Editing an antibody Fv against a Castellaniella DUF4160 protein

The target, a DUF4160 domain-containing protein from Castellaniella (possibly one domain of it): MATILRFEGWRVVIYPNDHRPPHVHVIGHDAEAVFWLNCPHGPPEPARIAGLAHHTLSRIRKRLEAHAHLLCLHWSMTHDDL

The starting Fv: VH: DVQLQESGPSLVKPSQTLSLTCSVTGDSVTRGYWSWIRKFPGNRLEYMGYVNQGGSTNYNPSLKSRISITRDTSKNQYYLDLNSVTTEDTATYYCANLSYYYWGQGTLVTVSA VL: DIVLTQSPATLSVTPGNSVSLSCRASQSVGYNLHWYQQKSHESPRLLIKYAFLRKSGIPSRFSGSGSGTDFTLSINSVETEDFGMYFCQQDWSVPYTFGGGTKLEIK

Predicted starting complex, target first:
């Protein structure tokens, strides 16, 4: 498990046992979401959301999009399969 | 597992439309980014464009007025249409998924009177 | 468009020797630089993704390095099966672009 980014109480994590398509887990104190990365460019899009307000989701999306290349690189470093 | 195969004419006359089909097995054209690339005589490669999972397209600006990339999800195929071809469009055309680095075998298309 | 300049255009080598191929980008592409091999009458074959990550099944004599604008593909102890064309490709921004290629040939 690798935490790639931290922002506003959220951790962006890639799990080594997860399967394609490329995605990240966004983990907060009381919430978790999964975003497809849509490598190499994004934009990231939500795959699974539980209990997140629209404005919070929007901020998460923007932060993930700003780092799309980095997140896609880390997915490739963690997973060498198709 | 994933295979891409180009098909279409090998000879096209100037001013006509070049139309190619990519048949995909082992994955769905509704997932990821599906591209066309061509290789000119002299080994220069040019990225032509893609159609993505939502059906949106992105085209190389050098081709924007002439190129169309479409798909048929029921046949699991995607297509290249290149209008108003000239002899400068003679090339080997590849379909590819560059998110997972899959390439078709390529098909040589000659544009000649 | 991001221009990728590969050098040298042709590299003649005796099998067993080592070589380095250069790819330079007109602006930074971060690590979004990939290396392909293409032999006559074949489709491109991915060797290295993201500048330094060797694709599974590619011999360890191939390695990649660099970031930003300057990238190198290294082949230690060239084998006869390695002769052919080598291309770099960026997917940092659209349109994606390819380098002009380096032809690796027997000396």
């Amino acid at each position: 498990m690798a935490t790639i980014l931290r922002f506003e109480g959220w951790r962006v994590v890639i799990y080594p046992n997860d399967h394609r398509p490329p995605h990240v887990h966004v983990i907060g104190h009381d919430a978790e979401a999964v975003f497809w990365l849509n490598c190499p460019h994004g934009p990231p899009e939500p795959a699974r959301i539980a209990g997140l307000a629209h404005h919070t989701l929007s901020r998460i999306r923007k932060r993930l999009e700003a780092h799309a290349h980095l997140l896609c690189l880390h997915w490739s470093m963690t997973h060498d399969d198709l | 597992d994933v295979q891409l195969q180009e098909s279409g004419p090998s000879l096209v006359k100037p001013s006509q439309t070049l139309s190619l089909t990519c048949s995909v097995t082992g994955d769905s054209v509704t997932r990821g980014y599906w591209s066309w690339i061509r290789k000119f005589p002299g080994n220069r490669l040019e990225y032509m464009g893609y159609v993505n999972q939502g059906g949106s397209t992105n085209y190389n600006p050098s081709l924007k007025s002439r190129i169309s990339i479409t798909r048929d999800t029921s046949k699991n195929q995607y297509y290249l249409d290149l209008n108003s071809v000239t002899t400068e469009d003679t090339a080997t055309y590849y379909c590819a998924n560059l998110s997972y680095y899959y390439w078709g075998q390529g098909t040589l298309v000659t544009v000649s009177a | 468009d991001i221009v990728l300049t590969q050098s040298p255009a042709t590299l003649s080598v005796t099998p067993g020797n080592s070589v380095s191929l250069s790819c330079r980008a007109s602006q930074s592409v971060g690590y979004n630089l990939h290396w392909y091999q293409q032999k006559s009458h074949e489709s491109p074959r991915l060797l290295i993704k993201y500048a330094f990550l060797r694709k599974s099944g590619i011999p360890s004599r191939f390695s990649g390095s660099g970031s930003g604008t300057d990238f190198t593909l290294s082949i230690n102890s060239v084998e006869t099966e390695d002769f052919g064309m080598y291309f770099c490709q960026q997917d940092w921004s659209v349109p994606y672009t390819f380098g002009g290629g380096t032809k690796l040939e027997i000396k």

The site centred on a target loop running from N38 to P43, with W36 and E45 on strands, R20 and L82 on other loops, and a helical face bearing H69, C72, L73, S76 and M77. VL lay against the helix, VH reached R20, and both met the central loop. Numbering is sequential along each chain. All structures and binding outcomes here were computed, and none was measured. Each mutant was compared with the parent, meaning the best design up to that point.

The first mutant combined VH V29I in CDR-H1 with VH Y101F in CDR-H3. Neither original residue had a steady hold on the target. Predicted binding was essentially unchanged. The new side chains also stayed clear, although VH Y33 now packed on target C39. Conservative changes away from the interface presumably mattered little, and the parent was retained.

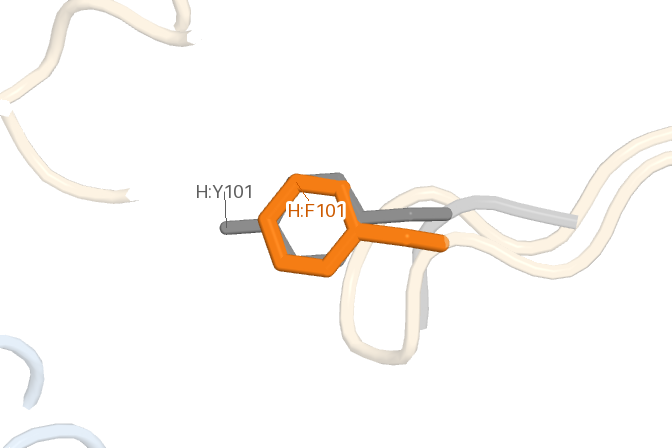
VH Y101F, with the old side chain gray and the new one orange; target residues, blue in these close-ups, are too distant to appear here. In every panel, a dashed line is a polar contact in that particular model; the description keeps to bonds found in a majority of the models.

Next came VH Y33A with VL Y96R. VH Y33 hydrogen-bonded to the backbone of target G42, and VL Y96, in CDR-L3, packed on target P40 and H41. The pair made predicted binding weaker. Alanine lost its hold, arginine kept only P40, and VH S99 lost its hydrogen bond to the target C39 backbone. New contacts from VH Q53 and VL S93 evidently did not compensate. Both edits loosened the grip on the central loop, so either could have been responsible.

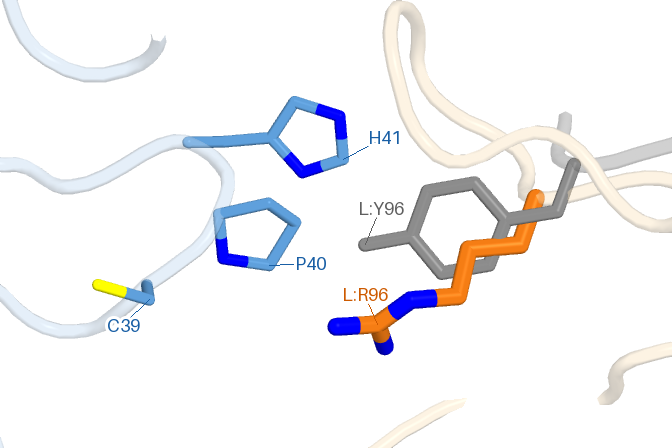
VL Y96R beside target C39, P40 and H41.

VH Y102F altered a CDR-H3 residue with no steady target contact. This mutant was expected to bind about as well as the parent. The phenylalanine grazed target R20, while VH D27 lost its salt bridge to that arginine, apparently at little cost. The edit was not kept.

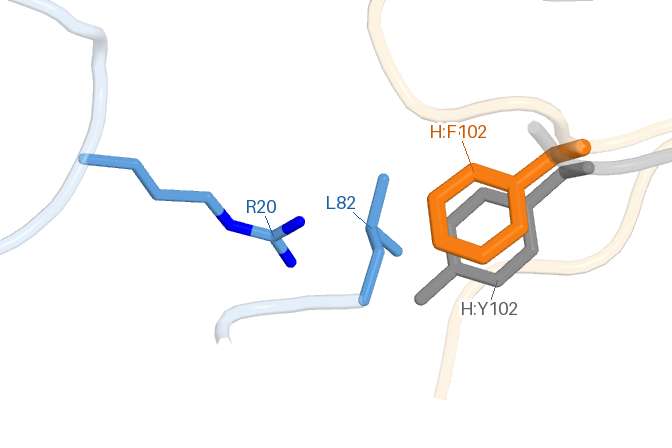
VH Y102F near target R20 and L82.

VL V94L lengthened a CDR-L3 side chain that only brushed target H41. The computed verdict was favourable, and this became the parent. Leucine still made only glancing contact with H41, so the contacts did not explain the gain, though the edit stood alone and earned the credit.

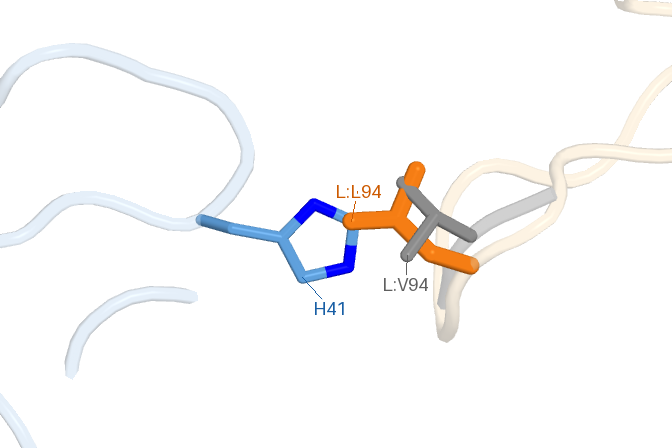
VL V94L beside target H41.

VH Y33H was then paired with VH N52F in CDR-H2. In this parent, VH Y33 packed on target N38 and bonded to the G42 backbone, while VH N52 made no lasting contact. Swapping in both gave a stronger predicted binder, and both were carried forward. Histidine preserved the tyrosine's interactions, and phenylalanine packed on target N38 and P43. VH R31 also gained packing on target W36 and a salt bridge to E45. An aromatic ring against proline is a plausible source of improvement, but the two edits' shares could not be separated.

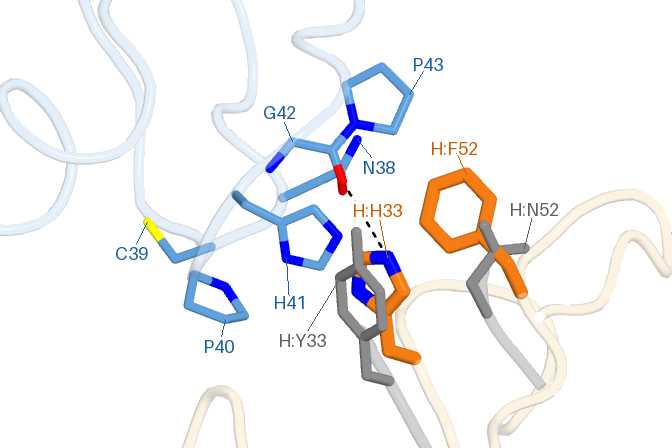
VH Y33H and N52F along the target loop from N38 to P43.

The following mutant carried VH S99N and VL Y31T. The CDR-H3 serine bonded to the target C39 backbone, and the CDR-L1 tyrosine packed on target L73. Next to the parent, it was predicted to bind worse. Asparagine kept the bond, but threonine hardly reached L73. VL F52 came off target M77 and VL Y96 off P40, while VL K49 gained a bond to the L82 backbone. Thinner hydrophobic packing was a likely cause, although the larger asparagine may have contributed.

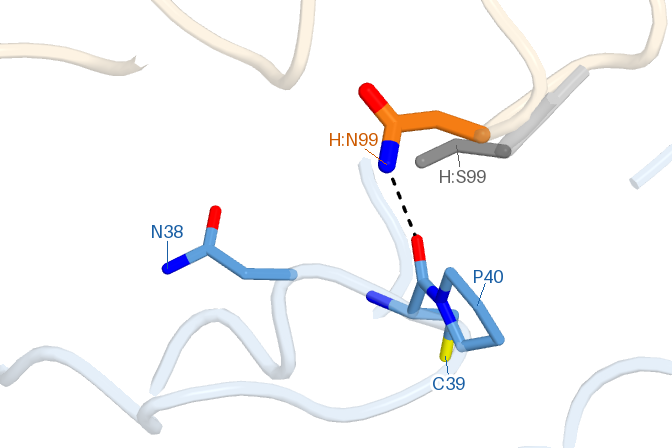
VH S99N beside target N38, C39 and P40.

VH Y102L and VL Y96I replaced two tyrosines. By now VH Y102 hydrogen-bonded to target R20, and VL Y96 bonded to target H41 as well as packing on it and P40. The prediction was roughly level with the parent, which stayed. Leucine let go of R20, isoleucine kept only packing on H41, and VL F52 left target L73. These losses were surprisingly cheap, suggesting that neither tyrosine was essential.

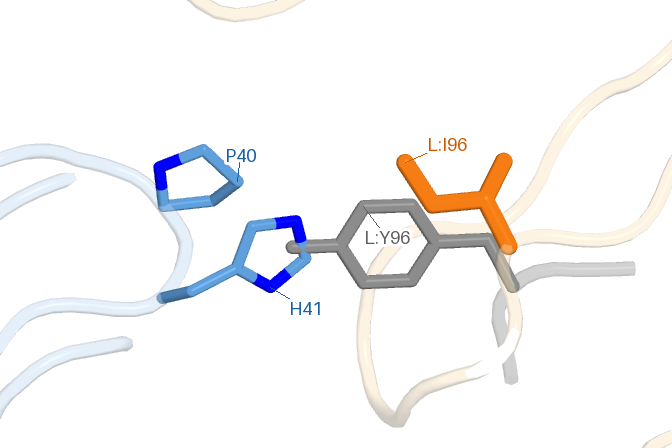
VL Y96I beside target P40 and H41.

VH Y50P was tried with VL Y31D. VH Y50, in CDR-H2, lightly touched target H41, and VL Y31 lay on target L73. Together they made predicted binding far weaker. The complex could not be placed with confidence, so no new contacts could be read. Proline may have distorted the VH strand, and aspartate would be a poor neighbour for leucine, but both explanations remained conjecture.

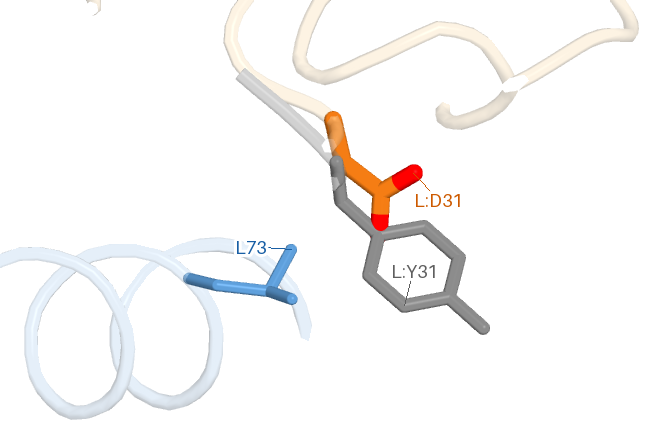
VL Y31D with target L73.

VL W92I and Y96F both fell in CDR-L3. VL W92 packed on target H69 and bonded to it through its own backbone, while VL Y96 held target P40 and H41. The mutant was expected to bind more weakly than the parent. Isoleucine preserved both kinds of H69 contact, phenylalanine kept P40 but lost H41, and VL K49 packed on target L82. Losing H41, which isoleucine at VL 96 had retained, may have hurt, as may the smaller surface at VL 92.

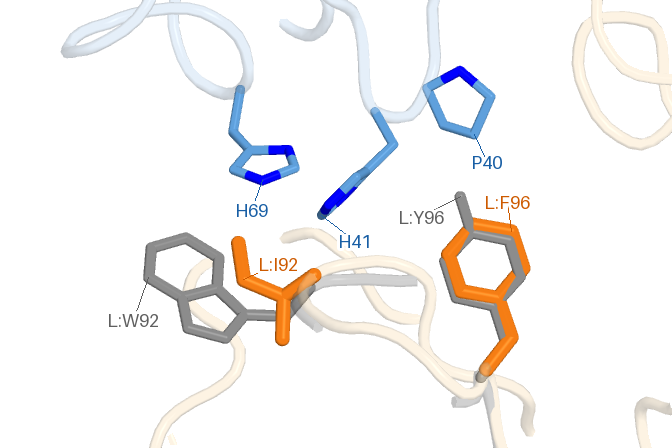
VL W92I and Y96F with target P40, H41 and H69.

VH Y100E was combined with VL D91Q. The CDR-H3 tyrosine packed on target R20 and P22, and the CDR-L3 aspartate on target P40. The computed verdict was strongly unfavourable. Glutamate formed a salt bridge with R20 in place of the ring's packing, and glutamine stayed on P40. On the helix, VL N32 lost its packing on target H69 and VL F52 on L73. An exposed ion pair may have been a poor trade for an aromatic ring, though the glutamine could also have shifted VL.

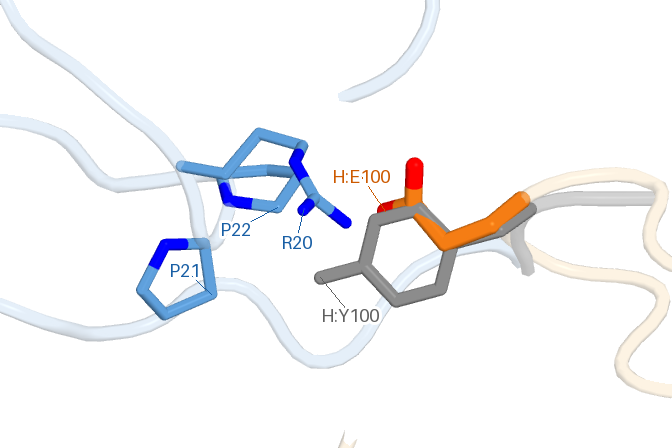
VH Y100E beside target R20, P21 and P22.

VH H33S shortened the residue that packed on target N38 and bonded to the G42 backbone. Swapping in serine left a weaker predicted binder. It merely grazed target H41, VH R31 lost target W36 and E45, and VH F52 lost P43, although VL K49 picked up L82. This single edit suggested that a ring at VH 33 both reached the loop and supported its neighbours, consistent with the earlier alanine mutant.

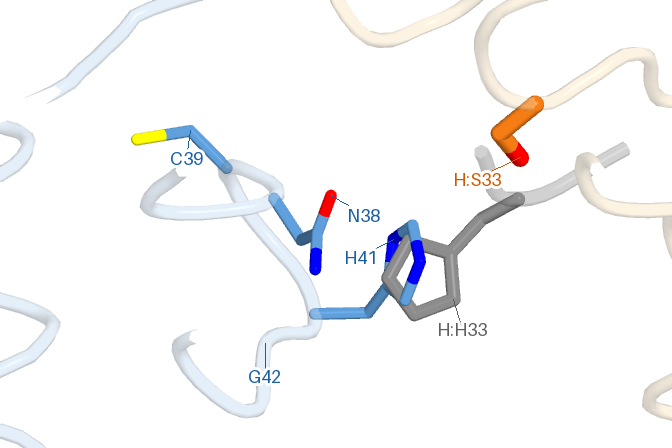
VH H33S with target N38, C39, H41 and G42.

VH Y102F returned, now with VL L94K. The tyrosine bonded to target R20, and the leucine by this stage packed on target H41. Against the parent, modelled binding was worse. Phenylalanine only brushed R20 and lysine still packed on H41, but VL F52 lost target L73 and VL Y96 lost P40. Since earlier changes at VH 102 had been tolerated, suspicion fell on the lysine, whose charge may not suit a neighbouring histidine.

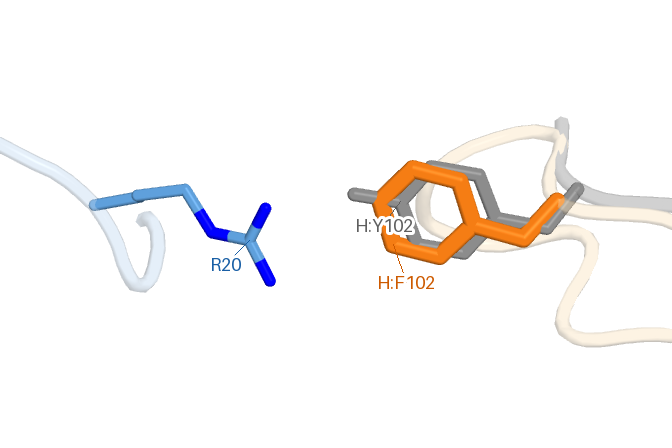
VH Y102F near target R20.

VH V29I was next paired with VL Y96E. The valine had no steady target contact, while the tyrosine packed on target P40 and H41 and bonded to H41. Predicted binding improved, and this became the parent. Isoleucine stayed off the target. Glutamate gave up P40 but kept both bonding and packing with H41, and VH H33 now packed on that histidine too. A carboxylate is a good partner for an imidazole NH, and V29I had appeared in a neutral mutant, so Y96E was the likelier contributor, although it was never tested alone.

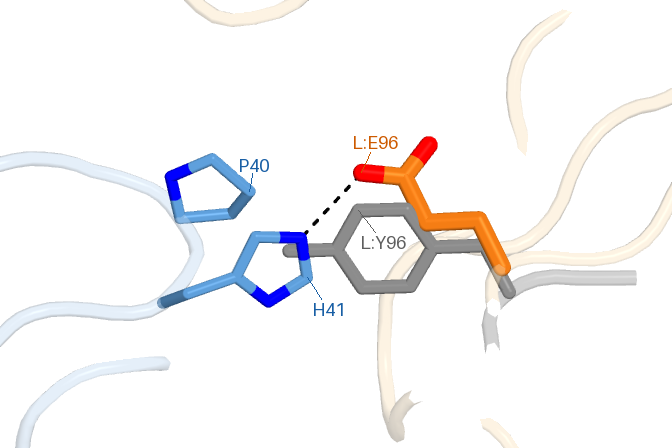
VL Y96E beside target P40 and H41.

VL N32Q was combined with VL K49I. The CDR-L1 asparagine bonded to and packed on target H69, and the framework lysine packed on target L82. The two edits made predicted binding much weaker. Glutamine kept the packing without the bond, and isoleucine left L82, just grazing target S76. The longer amide probably had the wrong geometry, while removing lysine may also have sacrificed attraction to the target's acidic D80 and D81.

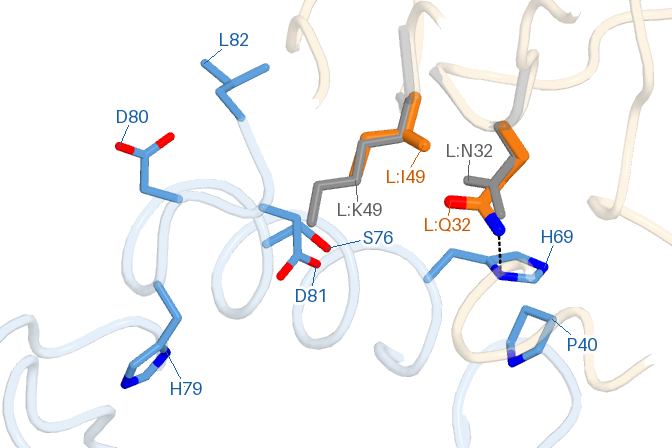
VL N32Q and K49I with target P40, H69, S76 and H79 to L82.

VH R31P was tried with VL E96K. The CDR-H1 arginine packed on target W36 and paired with E45, and the glutamate bonded to and packed on target H41. This mutant was expected to bind far more weakly than the parent. Proline lost both partners, lysine packed on H41 without bonding, and VH H33 came off H41. Either lost polar interaction could have mattered, as could proline's constraint on the loop.

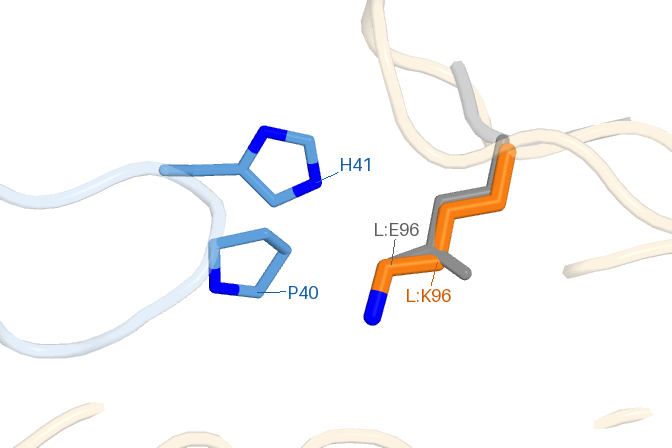
VL E96K beside target P40 and H41.

The best design overall carried VH V29I, Y33H and N52F with VL V94L and Y96E. It had a confidently modelled interface and was predicted to bind far better than the starting Fv.

Its sequence: VH: DVQLQESGPSLVKPSQTLSLTCSVTGDSITRGHWSWIRKFPGNRLEYMGYVFQGGSTNYNPSLKSRISITRDTSKNQYYLDLNSVTTEDTATYYCANLSYYYWGQGTLVTVSA VL: DIVLTQSPATLSVTPGNSVSLSCRASQSVGYNLHWYQQKSHESPRLLIKYAFLRKSGIPSRFSGSGSGTDFTLSINSVETEDFGMYFCQQDWSLPETFGGGTKLEIK

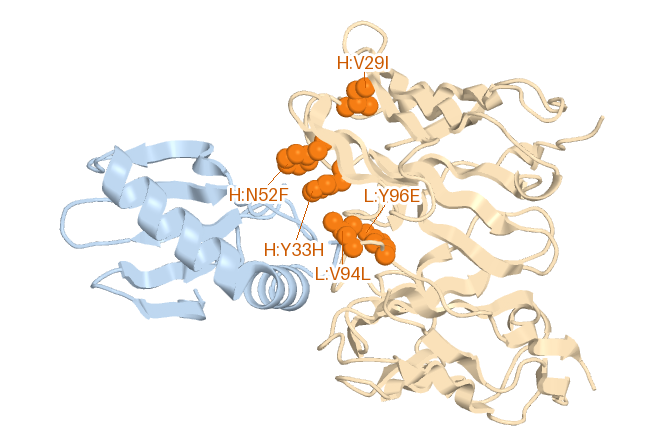
The final complex, with the target pale blue, the binder pale orange and side chains that differ from the start as orange spheres.

The predictions favoured a close grip on the target's N38 to P43 loop, where the gains clustered. That meant a ring able to hydrogen-bond at VH 33, an aromatic at VH 52 against target P43, and leucine at VL 94 with glutamate at VL 96 around target H41. The best model also retained VH S99 on the target C39 backbone, VH R31 on W36 and E45, and VH Y100 on R20, P22 and L82. On the target helix, the models favoured large hydrophobic side chains at VL 31, 50, 52 and 53 over C72 to M77, and VL N32 and W92 at H69, with VL K49 reaching L82.

The predictions argued against small residues at VH 33 and, on evidence from paired edits only, against positive charge at VL 94 or 96, proline at VH 31 or 50, and small or acidic replacements for the tyrosines at VL 31 and VH 100.